# Nineteen Steps on a Minibinder for a DUF6898 Domain-Containing Protein

Our target is a DUF6898 domain-containing protein, and our binder is a minibinder of 83 residues. Every structure and every change in binding here is computed by a model judging predicted interfaces; nothing is measured.

Target sequence: MADGEVYFEFVQVGQQMRVAAIDAATGIEVIVIMPAAATKHQMQQMGLAKLRKKLGAPAVAPEAPRRLF

Starting binder: SKKKKVRYRLYLEIDPDGTPFIAADEIELKTGKIRREIYLMLPGSAEEVIKEYKKNRKKWFKRMKREFKRLEKMRKKKKKKLQ

Predicted structure:
Amino acid sequence: MADGEVYFEFVQVGQQMRVAAIDAATGIEVIVIMPAAATKHQMQQMGLAKLRKKLGAPAVAPEAPRRLF
Amino acid sequence: SKKKKVRYRLYLEIDPDGTPFIAADEIELKTGKIRREIYLMLPGSAEEVIKEYKKNRKKWFKRMKREFKRLEKMRKKKKKKLQ
Repeated sequence: MADGEVYFEFVQVGQQMRVAAIDAATGIEVIVIMPAAATKHQMQQMGLAKLRKKLGAPAVAPEAPRRLF
Repeated sequence: SKKKKVRYRLYLEIDPDGTPFIAADEIELKTGKIRREIYLMLPGSAEEVIKEYKKNRKKWFKRMKREFKRLEKMRKKKKKKLQ
């Protein structure tokens, strides 16, 4: 049940686009920064996908290191 | 002045379709909760992005912290109202 209201904000900074997807109920915010001329719809879908992934994690992640090295 | 204390966590994420992102979490120190995440899409194959990330992790960490600072400034402007 991840179909609550999601708000989108778009900002162009130079040659990059930033889309913010914001879950209205929790205030959790995911920002995706991409170059090039992605369409507004593509950016929204990517931001939404990332946000839904985060919302599906019910607990705060442990404070373990996140280095991939 | 008192500032909200956060820490940042940098990692590499590859989507199911193979698209790589440099990702960072903004974590509130008092609660341990992730407040915001920023994903940065880099050009190139996943192999190329992995190599770039490993080689230049400090550069990308600084970049992501700058992005969080910019976002915070923009959000404060919208909310900071004295009348």

Let's look at how the starting design sits. Its strand 3 lies along the target strand E29 to I33, and the backbones of E37, Y39 and M41 hydrogen-bond there. Side chains add to this: E37 pairs with the target's K54, Y39 packs on V30, V32 and K50, and M41 covers M34 and P35. On strand 1, E13 and D15 face the target lysines K50 and K53. Helix 1 brings L71 onto I31, M74 onto V11, E67 to R18, and R75 between E9 and E29.

So we have a greasy strand with lysines on one side and mixed charges under the helix. At each step we make one or two substitutions in the best design so far, the reference. Try to guess each result before I give it.

## Step 1: E13D and L71M

E13 forms salt bridges with the target's K50 and K53, and L71 packs on I31. E13D keeps the acid but shortens it; L71M swaps one greasy side chain for a more flexible one.

The modelled interaction gets much weaker, and the reference stays. The model no longer settles on a clear placement for the binder, so there are no new contacts to read. Perhaps the shorter acid reaches the lysines less well, but the pair can't be separated here.

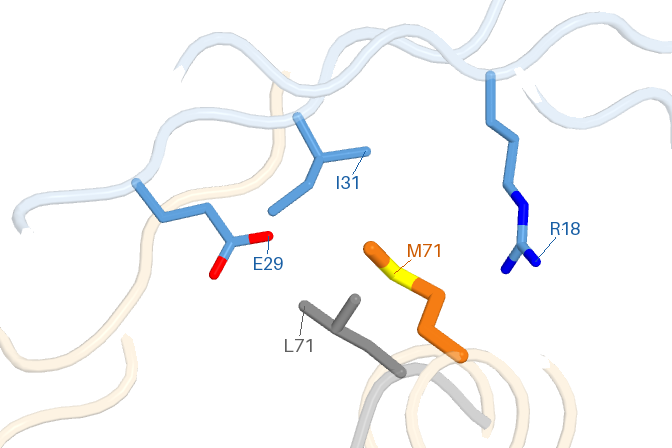
L71M, with the variant laid onto the earlier design's pose, near target residues R18, E29 and I31; old side chain gray, new one orange, target residues blue. These views use one predicted model apiece and draw its polar contacts as dashes; a bond that most other predictions lack is treated as absent in the text.

## Step 2: M41K and R63K

M41 packs on the target's M34 and P35 while its backbone bonds to I33. R63 hydrogen-bonds to Q16. Both become lysine.

The result is a weaker modelled interaction, so we keep the reference. The binder takes up a different pose, where K41's backbone bonds to V6 and K63 pairs with E5. A likely factor is that lysine's charge suits a greasy patch poorly, though R63K may contribute.

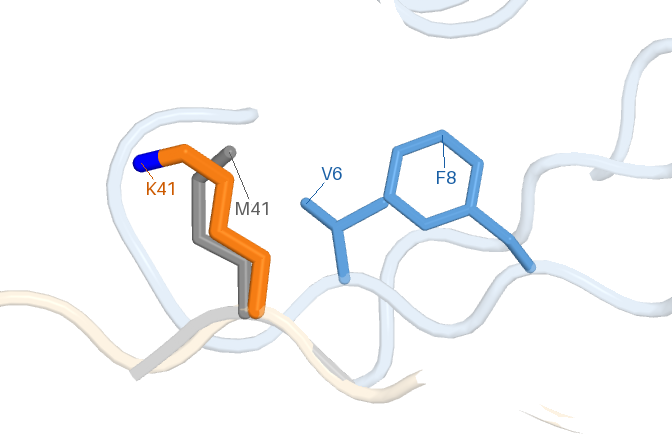
M41K, with the old binder laid onto the new pose, near target residues V6 and F8.

## Step 3: P43K

P43 sits in a loop and has no steady contact with the target. Here it is the only substitution.

Even so, the modelled interaction becomes much weaker, and the reference holds. K43 makes no steady contact either, and the pose shifts. Contacts don't explain this; since proline stiffens a backbone and lysine doesn't, the loop's shape may matter.

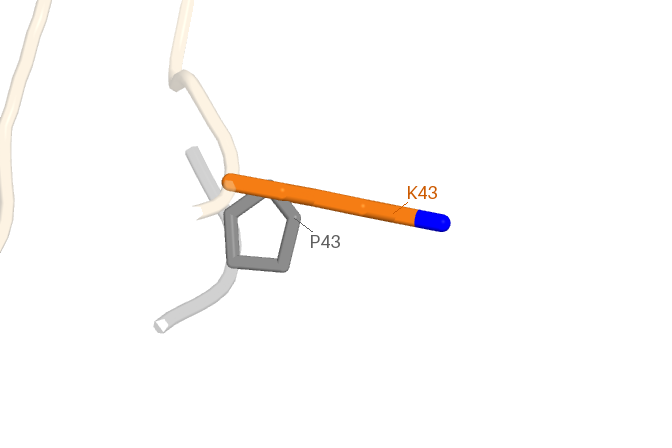
P43K, with no target residue close enough to be drawn.

## Step 4: R63M

Back to helix 1, where R63 hydrogen-bonds to the target's Q16. Methionine can't replace that bond.

The modelled interaction is essentially unchanged, so the reference stays. The bond to Q16 goes, as does E67's packing on I33, while R35 gains a backbone bond to E29. That gain may offset the losses; either way, arginine doesn't look essential at 63.

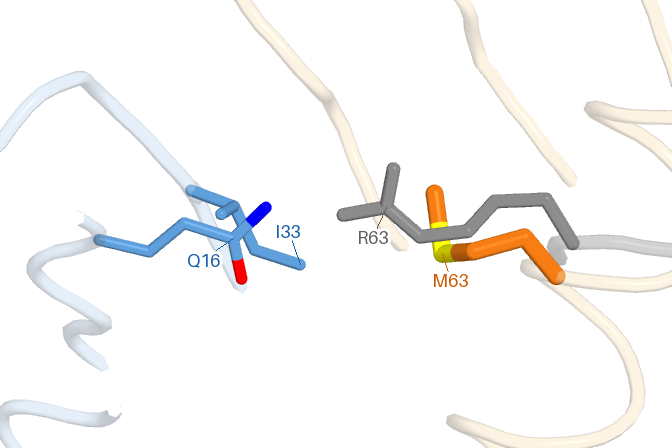
R63M near target residues Q16 and I33.

## Step 5: R7P and K78E

R7, on strand 1, has no steady contact. K78, far along the helix, forms a salt bridge with the target's E9, and K78E reverses its charge.

Predicted binding holds level, and we carry nothing forward. P7 still touches nothing, while E78 now sits near E9 with the same charge. That ought to be unfavorable, so the contacts don't account for the level result; perhaps this edge contributes little.

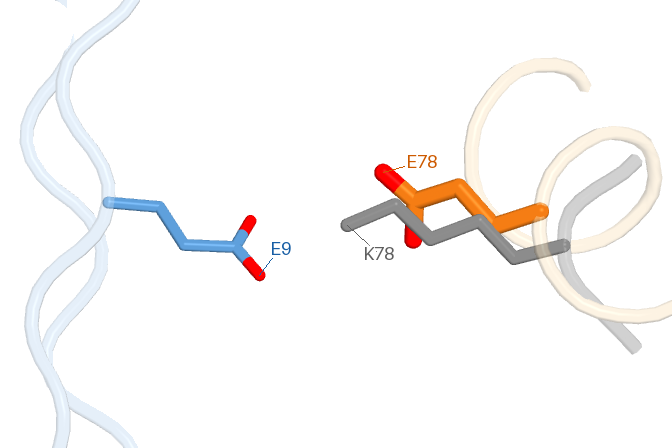
K78E, with the old binder laid onto the new pose, near target residue E9.

## Step 6: I34V and M64R

I34 is a loop residue just grazing the target's K54. M64, on the helix, has no steady contact. One substitution trims a greasy side chain, and the other adds a charge.

Again there is no real change in the modelled interaction, and the reference remains. V34 packs more firmly on K54, R64 finds no partner, and the contacts from R63 to Q16 and from E67 to I33 disappear. Valine and isoleucine are close in size and character, which may be why little changes.

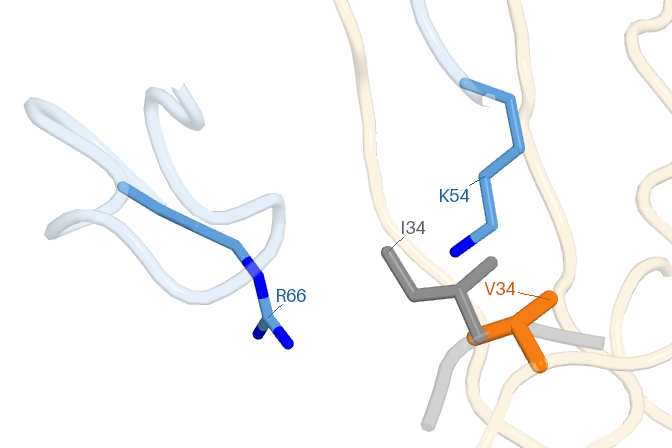
I34V near target residues K54 and R66.

## Step 7: L71M

We have met this substitution before, but now it stands alone. L71 packs on the target's I31.

This time the modelled interaction gets stronger, and L71M joins the reference. M71 still packs on I31, while Y11 gains packing on R67 and P16 on E63. Methionine's longer, more flexible chain may fit this greasy surface better. It also means L71M alone doesn't explain the loss in step 1.

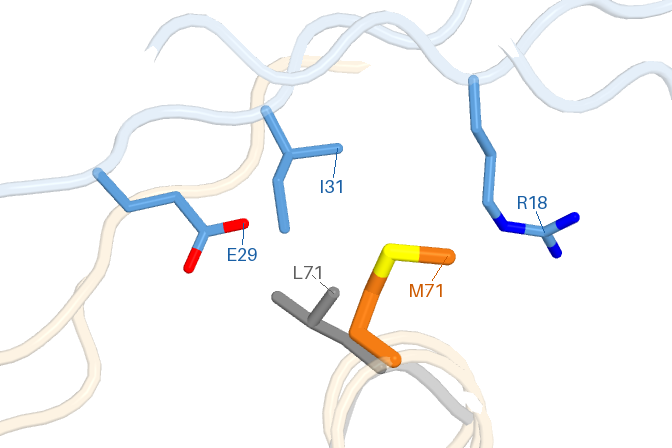
L71M near target residues R18, E29 and I31.

## Step 8: Y39W and Y53L

Y39 is central to strand 3: its backbone bonds to the target's I31 and I33, and its ring packs on V32 and K50. Y53, on the helix, only grazes L68 and F69. Y39W enlarges the ring; Y53L removes one.

The modelled interaction weakens sharply, so neither is kept. W39 retains the backbone bonds and even adds packing on V30, but the pose shifts, and E37 loses its backbone bond to I31. The bulkier ring may strain the strand pairing, though Y53L could share the blame.

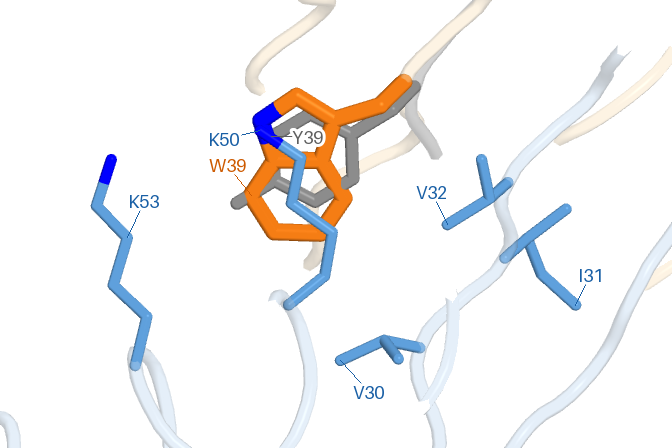
Y39W near target residues V30, I31, V32, K50 and K53.

## Step 9: R9D and E67Y

R9 packs on the target's F69. E67 does two jobs, pairing with R18 and packing on I33. The first substitution reverses a charge, and the second trades a charge for an aromatic ring.

Predicted binding drops heavily, and the reference is untouched. No clear placement of the binder emerges. Losing the acid opposite R18 is a plausible cost, but R9D changes the charge too.

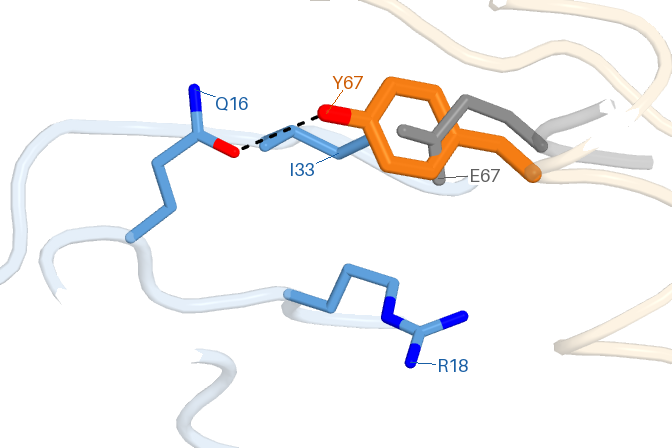
E67Y near target residues Q16, R18 and I33.

## Step 10: E67F and M74L

Position 67 again, now with a ring that has no hydroxyl. Its partner is M74, which packs on the target's V11 and becomes leucine.

The outcome is another much weaker modelled interaction, and we stay where we are. Once more the model finds no clear placement. Phenylalanine, like tyrosine, can't pair with R18, which fits both steps, yet neither tests position 67 alone.

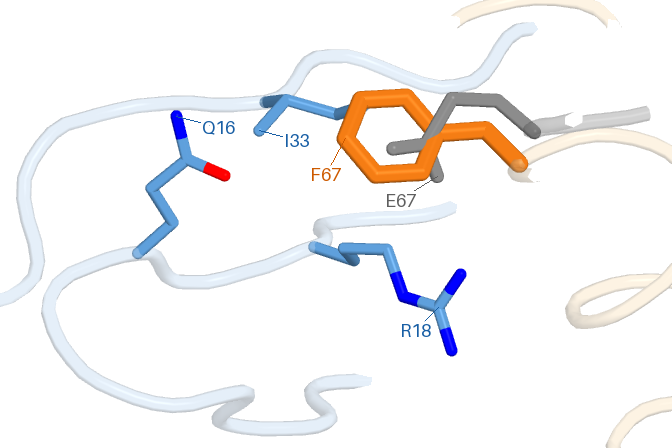
E67F near target residues Q16, R18 and I33.

## Step 11: A23T

A23 lies on strand 2 without a steady target contact. Threonine is slightly larger and more polar.

The modelled interaction gets weaker, so alanine stays. T23 touches nothing itself. Elsewhere P43 packs on P35 and K78 on E9, but E13 loses its salt bridge with K50. That lost charge pairing may outweigh the gains.

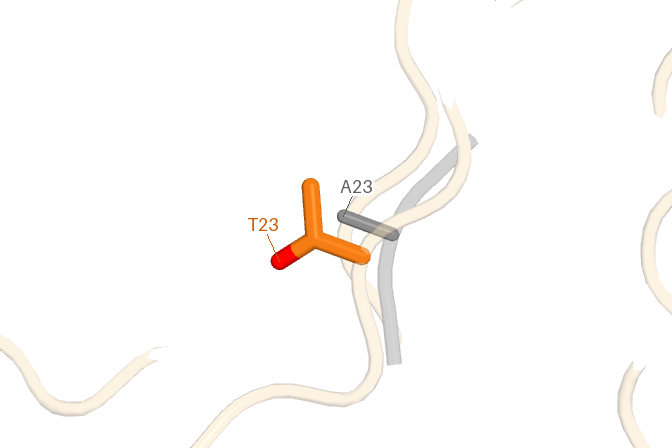
A23T, with no target residue close enough to be drawn.

## Step 12: P16R and M41G

P16, in a loop, packs on the target's E63. M41 covers M34 and P35, with a backbone bond to I33. Glycine leaves position 41 with no side chain at all.

A much weaker modelled interaction follows, and the reference stands. G41 keeps the backbone bond but loses the packing; R16 makes no steady contact, and Y11 lets go of R67. Lost greasy cover at 41 is a reasonable suspect, with P16R not excluded.

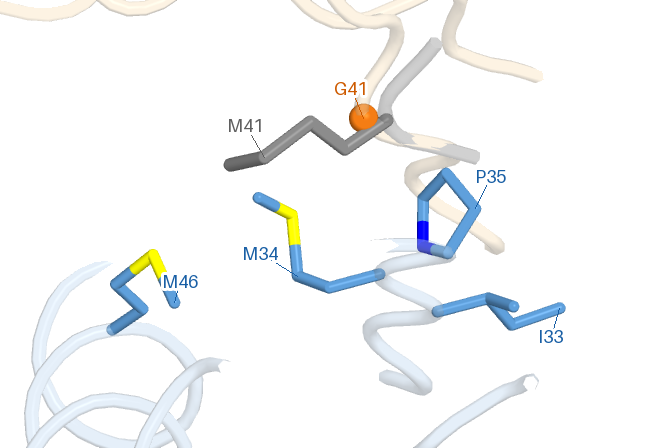
M41G near target residues I33, M34, P35 and M46.

## Step 13: Y11F

Y11, on strand 1, packs on the target's R67 and F69. Y11F removes only the hydroxyl.

The modelled interaction stays about the same, and tyrosine remains. F11 packs on the same two residues, suggesting that in this pose the ring does the work.

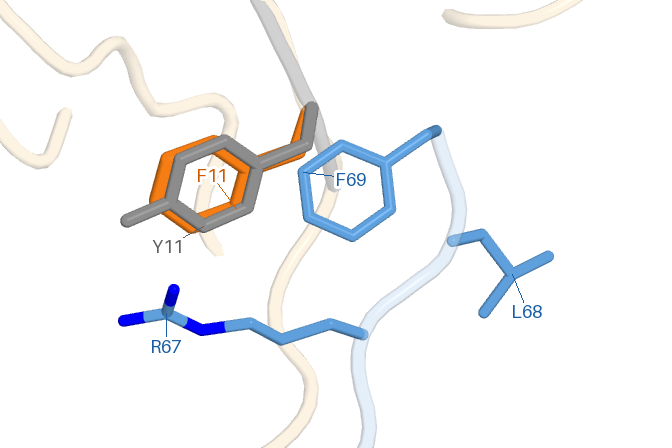
Y11F near target residues R67, L68 and F69.

## Step 14: Y11L and R75K

Now position 11 loses its ring altogether. Alongside it, R75, which forms a salt bridge with the target's E29, becomes lysine.

Predicted binding weakens, and neither substitution is kept. L11 only brushes L68, K75 only grazes E29, and P16 comes off E63. Leucine offers less surface than an aromatic ring, but the weakened charge pairing at 75 may matter as well.

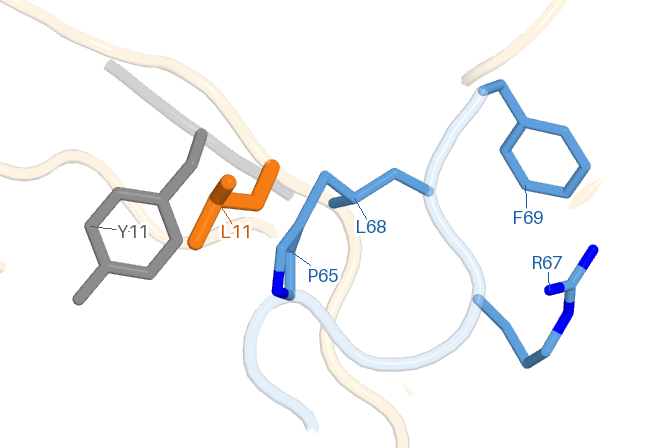
Y11L near target residues P65, R67, L68 and F69.

## Step 15: Y39L and E52D

We return to the middle of strand 3. Y39 still packs on the target's V32 and K50 and bonds through its backbone to I31 and I33. E52, on the helix, touches nothing steadily. Y39L shrinks the side chain; E52D shortens an acid.

Here the modelled interaction gets stronger, and both substitutions enter the reference. L39 keeps the backbone bonds and the packing on K50. The pose shifts: Y11 leaves R67 and hydrogen-bonds to K54, D25 forms a salt bridge with K54, and R35 gains a backbone bond to E29. A smaller side chain may let the binder settle closer to that lysine, though E52D came along too.

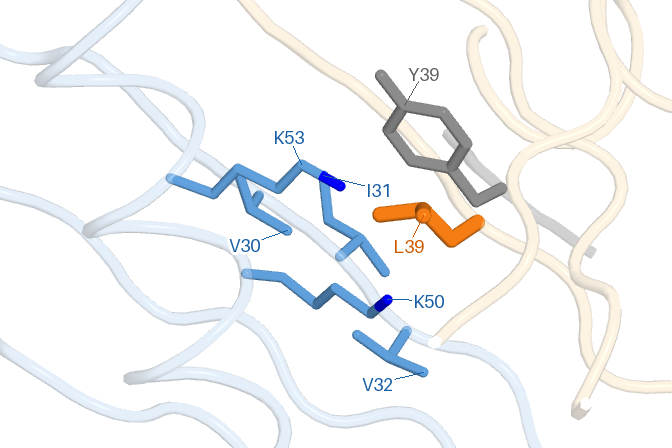
Y39L near target residues V30, I31, V32, K50 and K53.

## Step 16: E37M

E37 pairs with the target's K54, packs on it, and bonds through its backbone to E29 and I31. Methionine is similar in length but uncharged.

The modelled interaction turns weaker, so glutamate stays. M37 keeps both backbone bonds, still packs on K54 and adds V30. What is missing is the salt bridge, the likeliest reason for the loss.

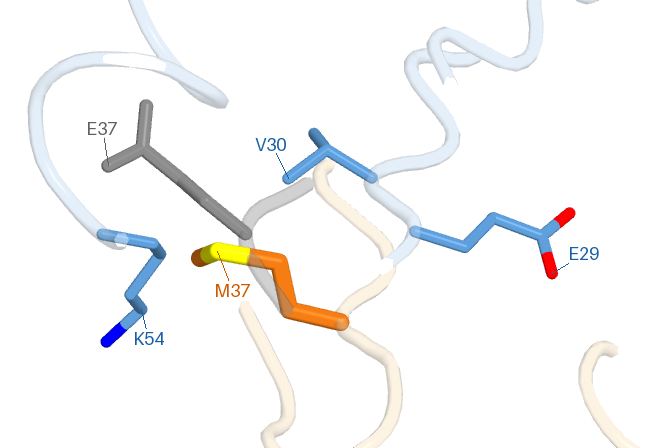
E37M near target residues E29, V30 and K54.

## Step 17: L10K and E13D

E13D returns with a new partner. E13 bridges the target's K50 and K53, while L10, on strand 1, has no steady contact.

The modelled interaction strengthens, and both substitutions are carried forward. D13 holds both lysines, and K10 still touches nothing. The pose shifts: F68 packs on I31 and M71 moves from I31 to V13, while I38 loses its packing on I31 and I33. The shorter acid evidently still reaches in this pose, but the gain belongs to the pair.

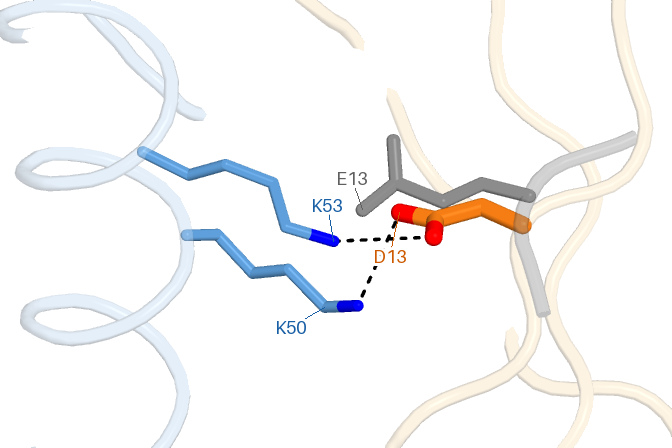
E13D near target residues K50 and K53.

## Step 18: D25E and M71L

D25 forms a salt bridge with the target's K54. M71 now packs on V13, Q16, M17, R18 and I33. One substitution lengthens an acid, and the other restores the original leucine.

The modelled interaction becomes far weaker, and the reference holds. The binder lands in a different pose, with E25 unpartnered and L71 against Y7 and I22. Both positions lose their former contacts, so the blame can't be divided.

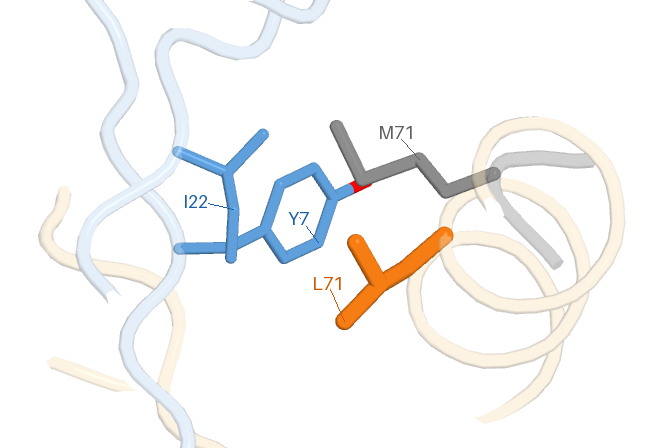
M71L, with the old binder laid onto the new pose, near target residues Y7 and I22.

## Step 19: E37Q

Last, E37 once more, with its salt bridge to the target's K54 and its backbone bonds to E29 and I31. Glutamine keeps the size and drops the charge.

Predicted binding falls steeply, and E37 stays. The pose is different, with Q37 now bonding through its backbone to F10 and packing on it. As with methionine, the lost charge opposite K54 is the likely trouble.

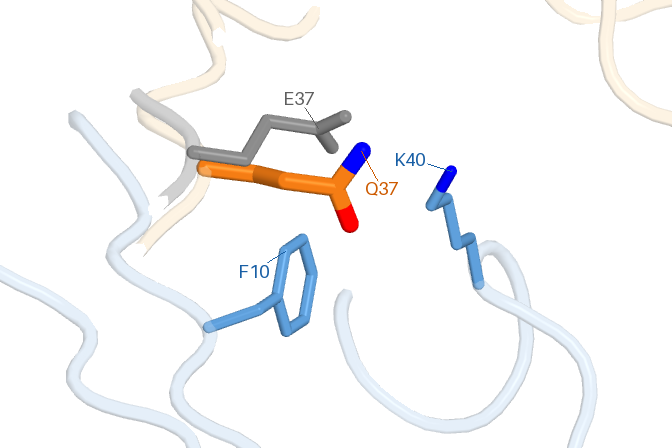
E37Q, with the old binder laid onto the new pose, near target residues F10 and K40.

## Where we end up

The best design is the reference from step 17, carrying L10K, E13D, Y39L, E52D and L71M. Its modelled interaction is much stronger than the starting design's.

Final binder: SKKKKVRYRKYLDIDPDGTPFIAADEIELKTGKIRREILLMLPGSAEEVIKDYKKNRKKWFKRMKREFKRMEKMRKKKKKKLQ

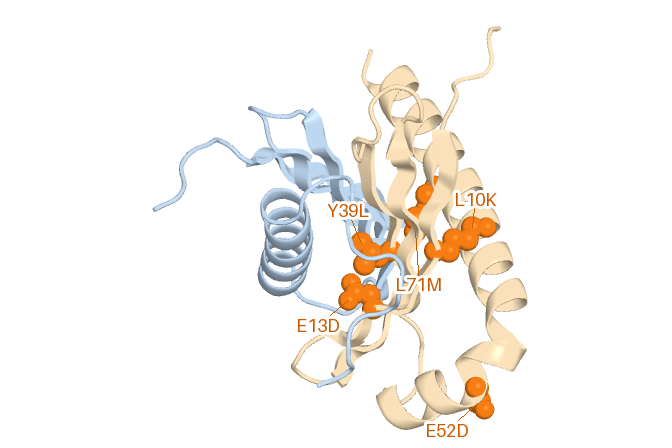
The whole final complex, with the target pale blue, the binder pale orange, and the side chains that differ from the start as orange spheres.

## What this target wants from a binder

The predictions favor a strand running along E29 to I33, with acids reaching the lysines beside it. Position 37 gives the clearest lesson: it wants glutamate, since two uncharged replacements each weaken the modelled interaction on their own. In the final design D13, D15 and D25 also pair with the lysines. At 13 either acid can bridge K50 and K53, but aspartate's success depends on its setting.

Position 39 wants a modest greasy side chain: leucine came with a gain and tryptophan with a loss, each alongside another substitution. Position 41 seems to want methionine over M34 and P35, as lysine and glycine both came with losses, again in pairs. On the helix, methionine at 71 beats leucine when tested alone. At 67, keeping glutamate looks wise, and at 75 arginine looks safer than lysine, though neither was isolated.

At 11, keep an aromatic ring; tyrosine also hydrogen-bonds to K54 in the final pose. Finally, avoid disturbing P43 and A23. Neither has a steady contact when replaced, yet each single substitution there weakens predicted binding, a reminder that residues away from the interface can matter too.